Engineer: A phenylalanine in a loop near the target's C-terminus sits against three side chains of our starting design. The target is a bacterial SnoaL-like domain-containing protein, and the design is a 91-residue minibinder.

Target sequence: MLSQQEISDRFEIQDLVFHYADLVDSKNIKALRETVFTDDAHIDYSAMGGSVGNVDETLEFLQASLTNELFPASQHLNANVQVHLDGDTATGRVMCFNPMLMAIADGQKQMFFLGLWYVDEYRRTGSGWRISRRTEEKSWVFNTPDFMTL

Starting binder: MAKLYRVVVDIEVDEDDVESVIPRAYSEEAKVAPMAQKLSPGEVRVYLFIQGLDPDAEEVPITIKLKDKDGNVLKEEEKEFEVEDLELLTS

The two are predicted to dock like this:
Amino acid sequence: MLSQQEISDRFEIQDLVFHYADLVDSKNIKALRETVFTDDAHIDYSAMGGSVGNVDETLEFLQASLTNELFPASQHLNANVQVHLDGDTATGRVMCFNPMLMAIADGQKQMFFLGLWYVDEYRRTGSGWRISRRTEEKSWVFNTPDFMTL
Amino acid sequence: MAKLYRVVVDIEVDEDDVESVIPRAYSEEAKVAPMAQKLSPGEVRVYLFIQGLDPDAEEVPITIKLKDKDGNVLKEEEKEFEVEDLELLTS
Repeated sequence: MLSQQEISDRFEIQDLVFHYADLVDSKNIKALRETVFTDDAHIDYSAMGGSVGNVDETLEFLQASLTNELFPASQHLNANVQVHLDGDTATGRVMCFNPMLMAIADGQKQMFFLGLWYVDEYRRTGSGWRISRRTEEKSWVFNTPDFMTL
Repeated sequence: MAKLYRVVVDIEVDEDDVESVIPRAYSEEAKVAPMAQKLSPGEVRVYLFIQGLDPDAEEVPITIKLKDKDGNVLKEEEKEFEVEDLELLTS
């Protein structure tokens, strides 16, 4: 039986990973620093062609990439959230279904889809739960542009 | 509507047995999103998506780093592109 604290923690972590999706899909990348990640977080998005590094490096990558001009539409559907609590820390696996619409040539856009997992570590902070470590794991890709080798 | 440009550059890398190449790009004059495609051993095609240029800009300097998945820099290039030579994607 889960305690009230454990129920609250699981709910907060689920809200955290949903909040991440809302921010990236709305292109509100700057808000990730204060509301999603710990100051010392390490993020490895290389499995899906992204950056590897600290929060600054990750936000630089996302701000340059996730723009309305390059990706007019984006959905990160986070689901099947698995969380293992250990006091003020936790681990998780989050399934992500990720339709993307990308500008690829003059006046041309291409819809593609990514299947991936976020493998996370979380830490309880004074401001709530935050992601302290995140690694993407590739599951599948569909209809990616030829120049996007994932 | 902000303009989105693309330019393609082919870069030679001495590390022809590298499984994957992770491109990084940056500029003081623009936002740059790089993507890379291995063409053949030692040859990488880099697609640069460029935004946020000053409307009066005639050139954009871009630093490109190609890294392996351990973060080792395989190649670093500094390029200066004429804006007139960039492909406009927002039409």

Analyst: That is target Phe147, which meets binder Met35, Tyr47 and Phe49 from strands 3 and 4. All the structures and binding changes here come from a model's assessment of each predicted interface, not from measurement.

Engineer: What does Ala36Leu, in strand 3, do?

Analyst: It is expected to enhance affinity and becomes the running best. Alanine only grazes target Phe147 and Thr149, whereas leucine forms a backbone-to-backbone hydrogen bond with Thr149. Binder Met35 also gains contact with target Phe71, and binder Lys38 with Thr149. Leucine suits a strand better than alanine does, which may help seat this segment.

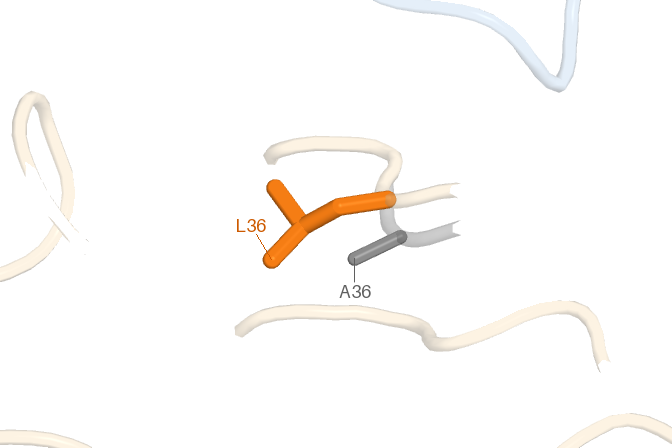
Ala36Leu is shown with the old side chain gray and the new one orange; target residues, blue in close-ups, are too distant to appear here. These views use one predicted model apiece and draw its polar contacts as dashes; the description keeps to bonds found in a majority of the models.

Engineer: Building on that, what about Ile22Glu/Leu36Val?

Analyst: This mutant is expected to reduce affinity. In strand 2, binder position 22 trades packing against target Ser46 and Val52 for a hydrogen bond to the Val52 backbone. Binder Val36 and Gln37 lack the earlier bonds to target Thr149 and Asp146. Either change could be responsible.

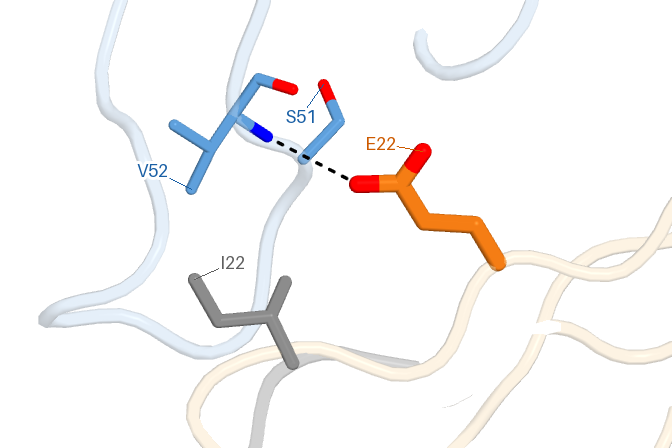
Ile22Glu appears beside target Ser51 and Val52, with the old binder overlaid on the new pose.

Engineer: And Ser20Glu, in strand 2?

Analyst: Reduced affinity is expected. Neither side chain holds a steady contact with the target. Binder Lys38 loses its packing against target Thr149, but nothing at the changed position explains the result.

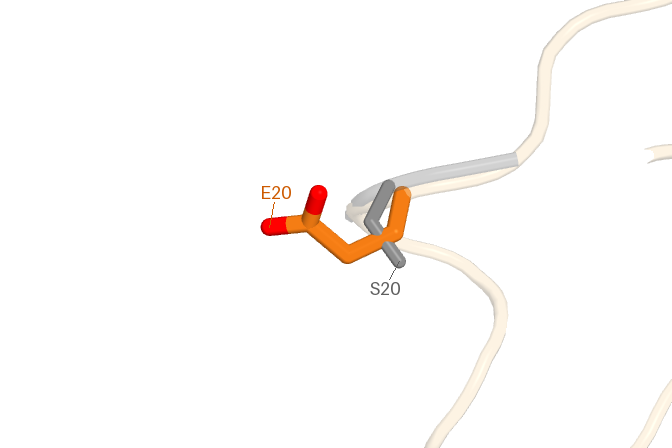
Ser20Glu is shown with no target residue near enough to draw.

Engineer: How does Tyr47Met/Phe49Leu fare?

Analyst: It is expected to reduce affinity greatly, and the mutant cannot be placed reliably on the target. Both original strand 4 rings lie against target Phe147, and binder Phe49 also reaches target Leu70 and Met102. The replacements are still hydrophobic, so aromatic shape may matter at one or both positions.

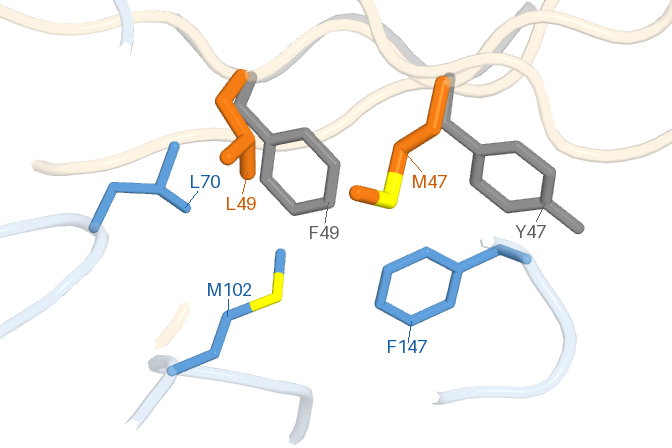
Tyr47Met/Phe49Leu is overlaid on the earlier pose, beside target Leu70, Met102 and Phe147.

Engineer: What about Gln51Arg, further along strand 4?

Analyst: That is expected to reduce affinity. Arginine still touches target Thr67 but gives up glutamine's hydrogen bond to it, bonding to the target Gln63 backbone instead. Binder Glu87 also comes near target Asp106, pairing like charges. The longer side chain may fit this polar spot less well.

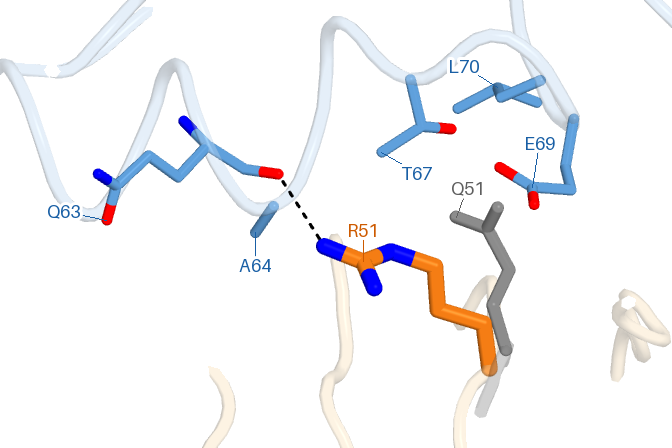
Gln51Arg is shown among target Gln63, Ala64, Thr67, Glu69 and Leu70.

Engineer: What happens with Ala2Lys?

Analyst: Predicted affinity stays about the same, so the change is not kept. Either residue in this binder loop rests against target Glu69, and lysine forms no salt bridge despite its opposite charge.

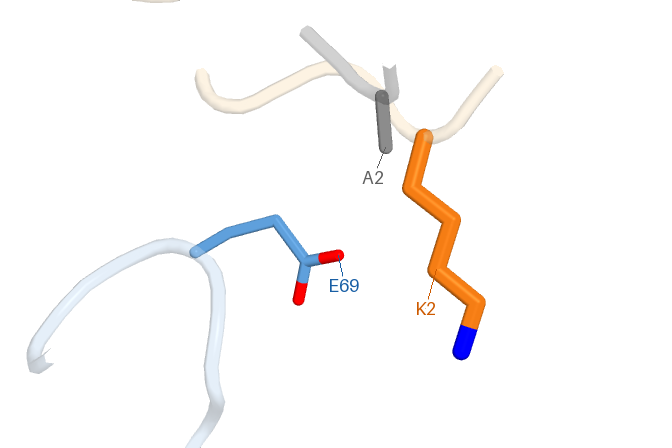
Ala2Lys appears next to target Glu69.

Engineer: And Tyr26His/Tyr47Glu?

Analyst: A large reduction in affinity is expected. Binder loop residue 26 loses its contact with target Glu60. Binder Glu47 still touches target Phe147, but binder Met35 loses both that ring and target Phe71, although some contacts form elsewhere. A carboxylate is plausibly a poor partner for Phe147, but the two changes are not separated.

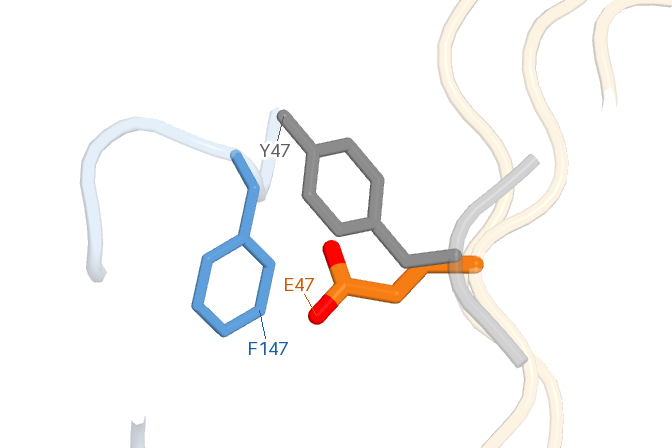
Tyr47Glu is shown against target Phe147.

Engineer: What does Ala33Gln/Gln37Phe do in strand 3?

Analyst: It is expected to reduce affinity sharply, and no dependable pose emerges. Binder Ala33 lies just within reach of target Ala64, Ser65 and Leu70, where glutamine might be crowded. Binder Gln37 hydrogen-bonds to the target Asp146 backbone, which a phenylalanine side chain cannot do. Either could account for the loss.

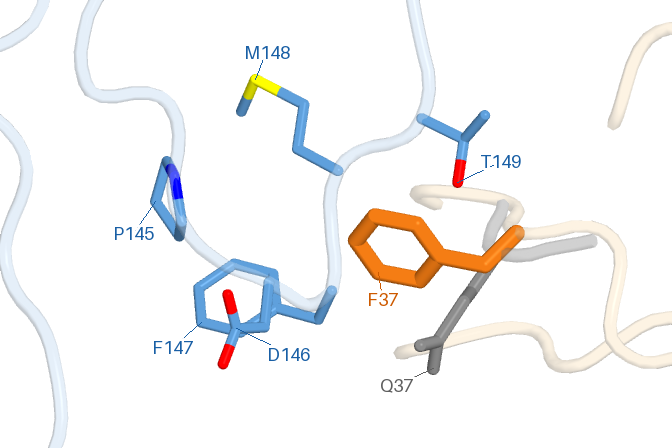
Gln37Phe is overlaid on the earlier pose, beside target Pro145 through Thr149.

Engineer: How about Phe49Ile/Gln51Asn?

Analyst: Expected affinity is greatly reduced, and the pose shifts. Binder Ile49 keeps target Leu70 but loses Met102 and Phe147, while binder Asn51 switches from target Thr67 to Glu69. The smaller side chains may be unable to span the original contacts.

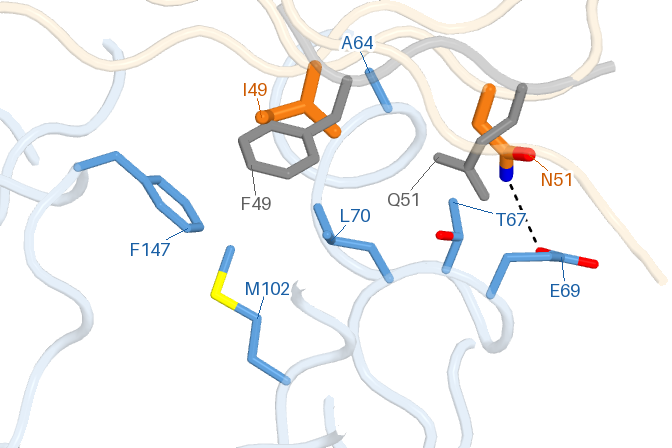
Phe49Ile/Gln51Asn is shown with target Ala64, Thr67, Glu69, Leu70, Met102 and Phe147.

Engineer: And Met35Trp/Leu89Thr?

Analyst: Little change in affinity is expected, and the running best stands. Tryptophan meets the same target residues as methionine: Phe71, Met102, Phe147 and Met148. That hydrophobic patch seems to accept extra bulk. In a binder loop, Thr89 loses target Ile104 but keeps Ala105 and a backbone bond to Gly107. Binder Leu36 loses its bond to target Thr149, while binder Phe49 picks up Ile104.

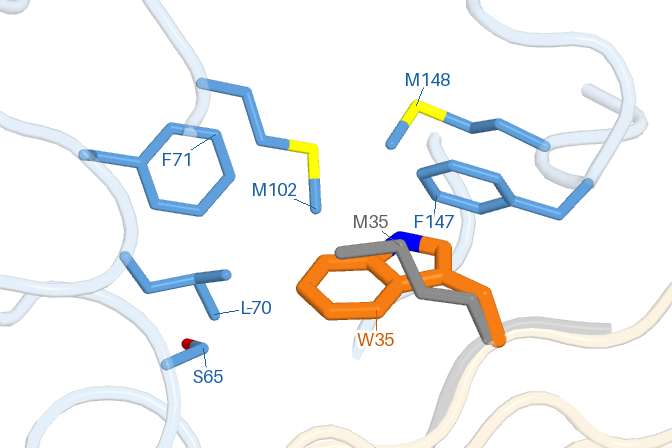
Met35Trp sits among target Ser65, Leu70, Phe71, Met102, Phe147 and Met148.

Engineer: What comes of Ala33Leu/Gln51Lys?

Analyst: The pair is expected to reduce affinity substantially. Leucine packs against target Phe61, Ala64 and Ser65, and lysine swaps the hydrogen bond with target Thr67 for a salt bridge with Glu69. However, binder Arg24 loses its salt bridge to target Glu60, and binder Met35 loses target Phe71. The new contacts may come at the cost of the wider fit.

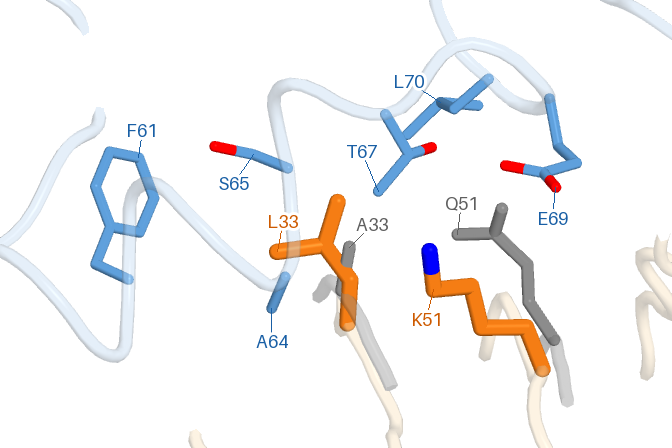
Ala33Leu/Gln51Lys appears with target Phe61, Ala64, Ser65, Thr67, Glu69 and Leu70.

Engineer: What about Gln51Arg/Lys69Arg?

Analyst: It is expected to reduce affinity, as Gln51Arg is alone. Binder Arg51 again bonds to target Gln63 instead of Thr67. Binder loop residue 69 keeps its salt bridge to target Asp44 and adds a hydrogen bond to Ser46, but the bridge from binder Arg24 to target Glu60 disappears.

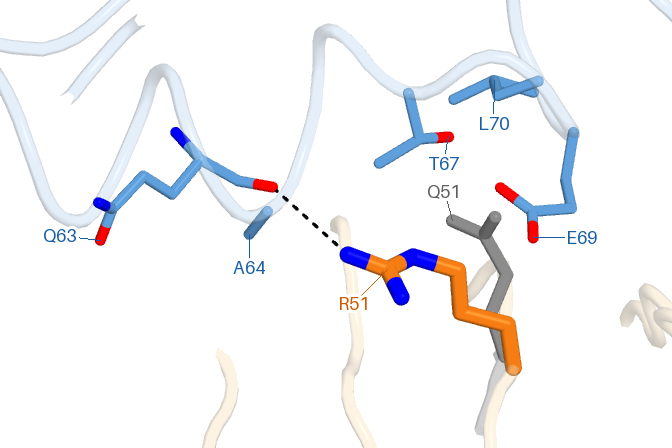
Gln51Arg is drawn with target Gln63, Ala64, Thr67, Glu69 and Leu70.

Engineer: And Lys38Leu, in strand 3?

Analyst: Affinity is predicted to be essentially unchanged, so lysine stays. Packing against target Thr149 gives way to a backbone hydrogen bond with it, and the charge appears dispensable.

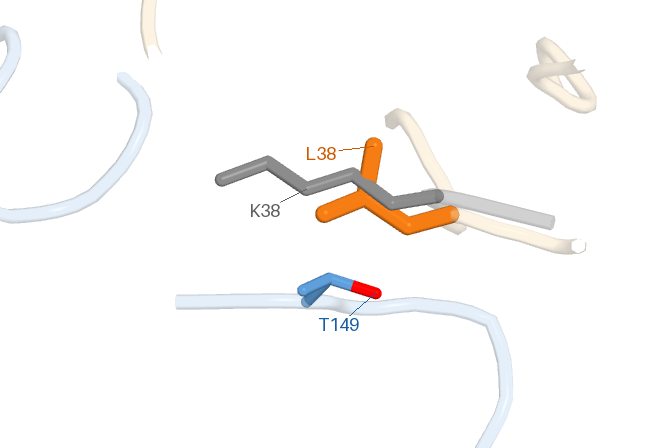
Lys38Leu is shown beside target Thr149.

Engineer: How does Ile22Val/Glu43Lys compare?

Analyst: It is expected to leave affinity about level and is not carried forward. The shorter valine lets go of target Ser46 and Val52, and binder position 43 in strand 4 has no steady contact either way. Binder Leu36 and Lys38 lose target Thr149, perhaps offset by binder Ala33 and Pro34 settling against target Ala64 and Phe61.

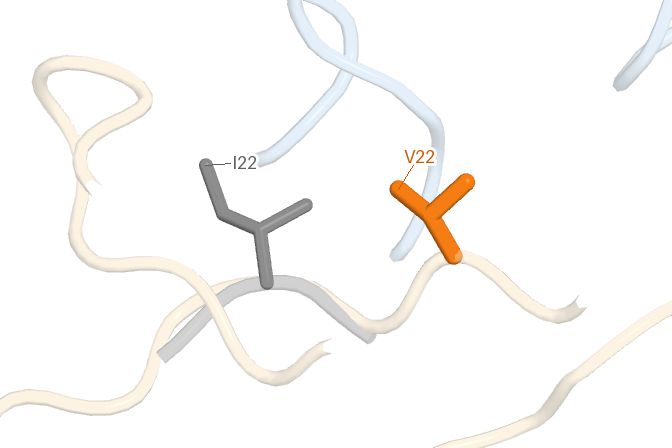
Ile22Val is shown with the old binder overlaid on the new pose and no target residue in range.

Engineer: What does Pro23Ala/Gln37Lys do?

Analyst: Affinity is expected to be reduced. Binder position 23 in strand 2 makes no lasting contact before or after. Binder Lys37 only brushes the target, losing glutamine's bond to the Asp146 backbone and its packing against Phe147. The neighbouring contacts with target Thr149 also go. This suggests glutamine helps hold that loop, though removing proline could contribute.

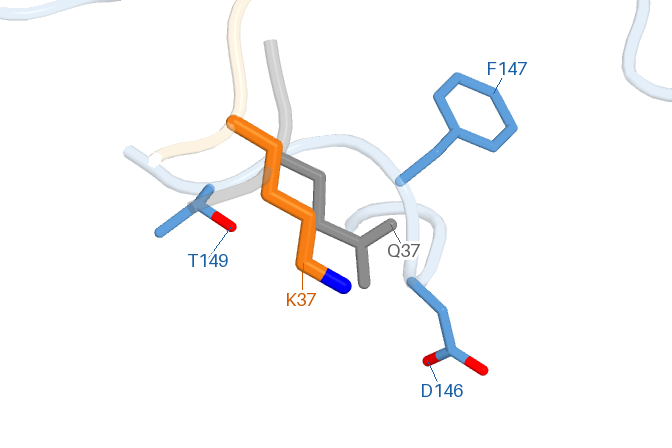
Gln37Lys appears with target Asp146, Phe147 and Thr149.

Engineer: And Glu19Lys/Ser20Glu, in strand 2?

Analyst: This mutant is expected to enhance affinity, and both changes join the running best. Unlike serine, binder Glu20 packs against target Ser51 and Val52 and hydrogen-bonds to the Val52 backbone. Binder Lys19 just skims target Ser46, which binder Ile22 releases, and binder Gln51 adds a bond to target Glu69. Since Ser20Glu alone reduces predicted affinity, replacing the adjacent negative charge may let the glutamate settle. Glu19Lys is not assessed alone.

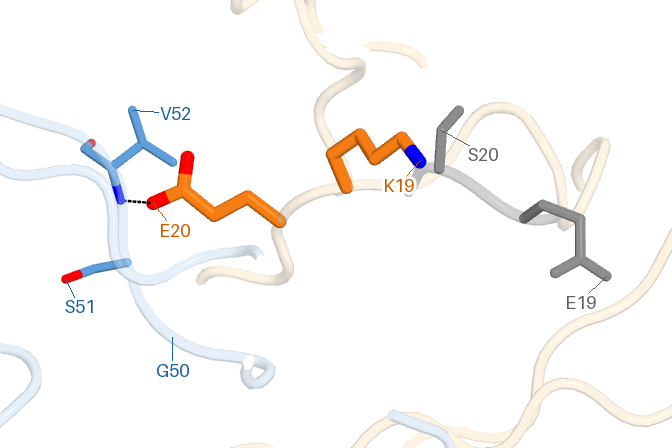
Glu19Lys/Ser20Glu is shown by target Gly50, Ser51 and Val52, with the old binder overlaid on the new pose.

Engineer: From there, what about Gln51Tyr/Thr90Val?

Analyst: It is expected to reduce affinity greatly, leaving the binder's placement uncertain. Binder Gln51 bonds to target Thr67 and Glu69, while binder loop residue Thr90 hardly reaches target Asp106. A bulky ring at 51 is the likelier cause, though it is not isolated.

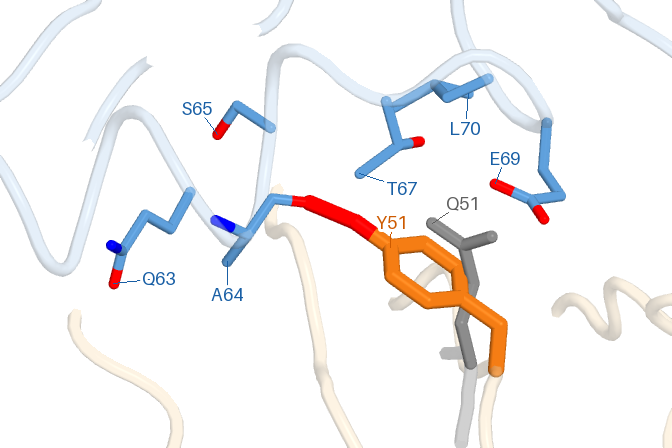
Gln51Tyr is overlaid on the earlier pose, near target Gln63, Ala64, Ser65, Thr67, Glu69 and Leu70.

Engineer: And Leu36Val by itself?

Analyst: A large reduction in affinity is expected. Valine keeps the backbone pairing with target Thr149 and even adds a hydrogen bond, so local contacts do not explain it. Binder Glu20, however, loses its hold on target Ser51 and Val52. Position 36 may influence how the whole sheet sits.

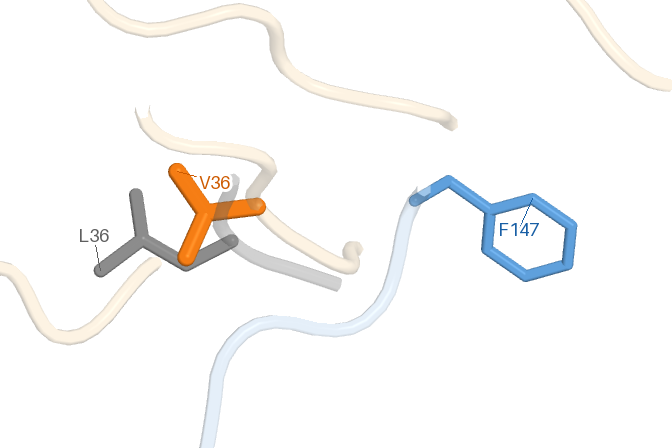
Leu36Val is shown near target Phe147.

Engineer: Which design comes out best overall?

Analyst: Glu19Lys/Ser20Glu/Ala36Leu, which is expected to enhance affinity greatly over the start and has a confidently predicted interface.

Final binder: MAKLYRVVVDIEVDEDDVKEVIPRAYSEEAKVAPMLQKLSPGEVRVYLFIQGLDPDAEEVPITIKLKDKDGNVLKEEEKEFEVEDLELLTS

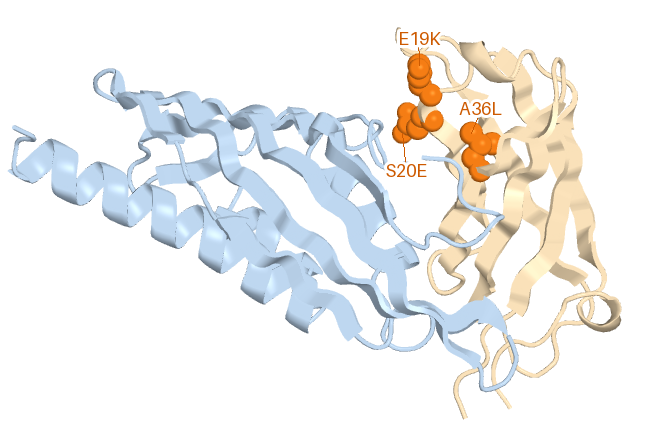
The final complex shows the target in pale blue, the binder in pale orange and the Glu19Lys/Ser20Glu/Ala36Leu side chains as orange spheres.

Engineer: So what does this target want from a binder?

Analyst: The predictions favor a hydrophobic centre over target Leu70, Phe71, Met102, Phe147 and Met148. The binder supplies it with aromatic rings at 47 and 49 and methionine at 35, where tryptophan also seems tolerated.

Around that centre, they favor binder glutamines at 37, for the target Asp146 backbone, and at 51, for target Thr67 and Glu69. Leucine is preferred to alanine or valine at binder position 36, beside target Thr149. At the edge, binder Glu20 reaches the target Val52 backbone when accompanied by Lys19, and binder Arg24 pairs with target Glu60. Binder positions 2 and 38 appear more forgiving.

The predictions argue against Gln51Arg, Leu36Val and Ser20Glu on its own. With less certainty, because the changes come in pairs, they also disfavor removing the central rings, enlarging binder Ala33 or otherwise replacing either glutamine. An added contact often fails to enhance predicted affinity when established ones are lost.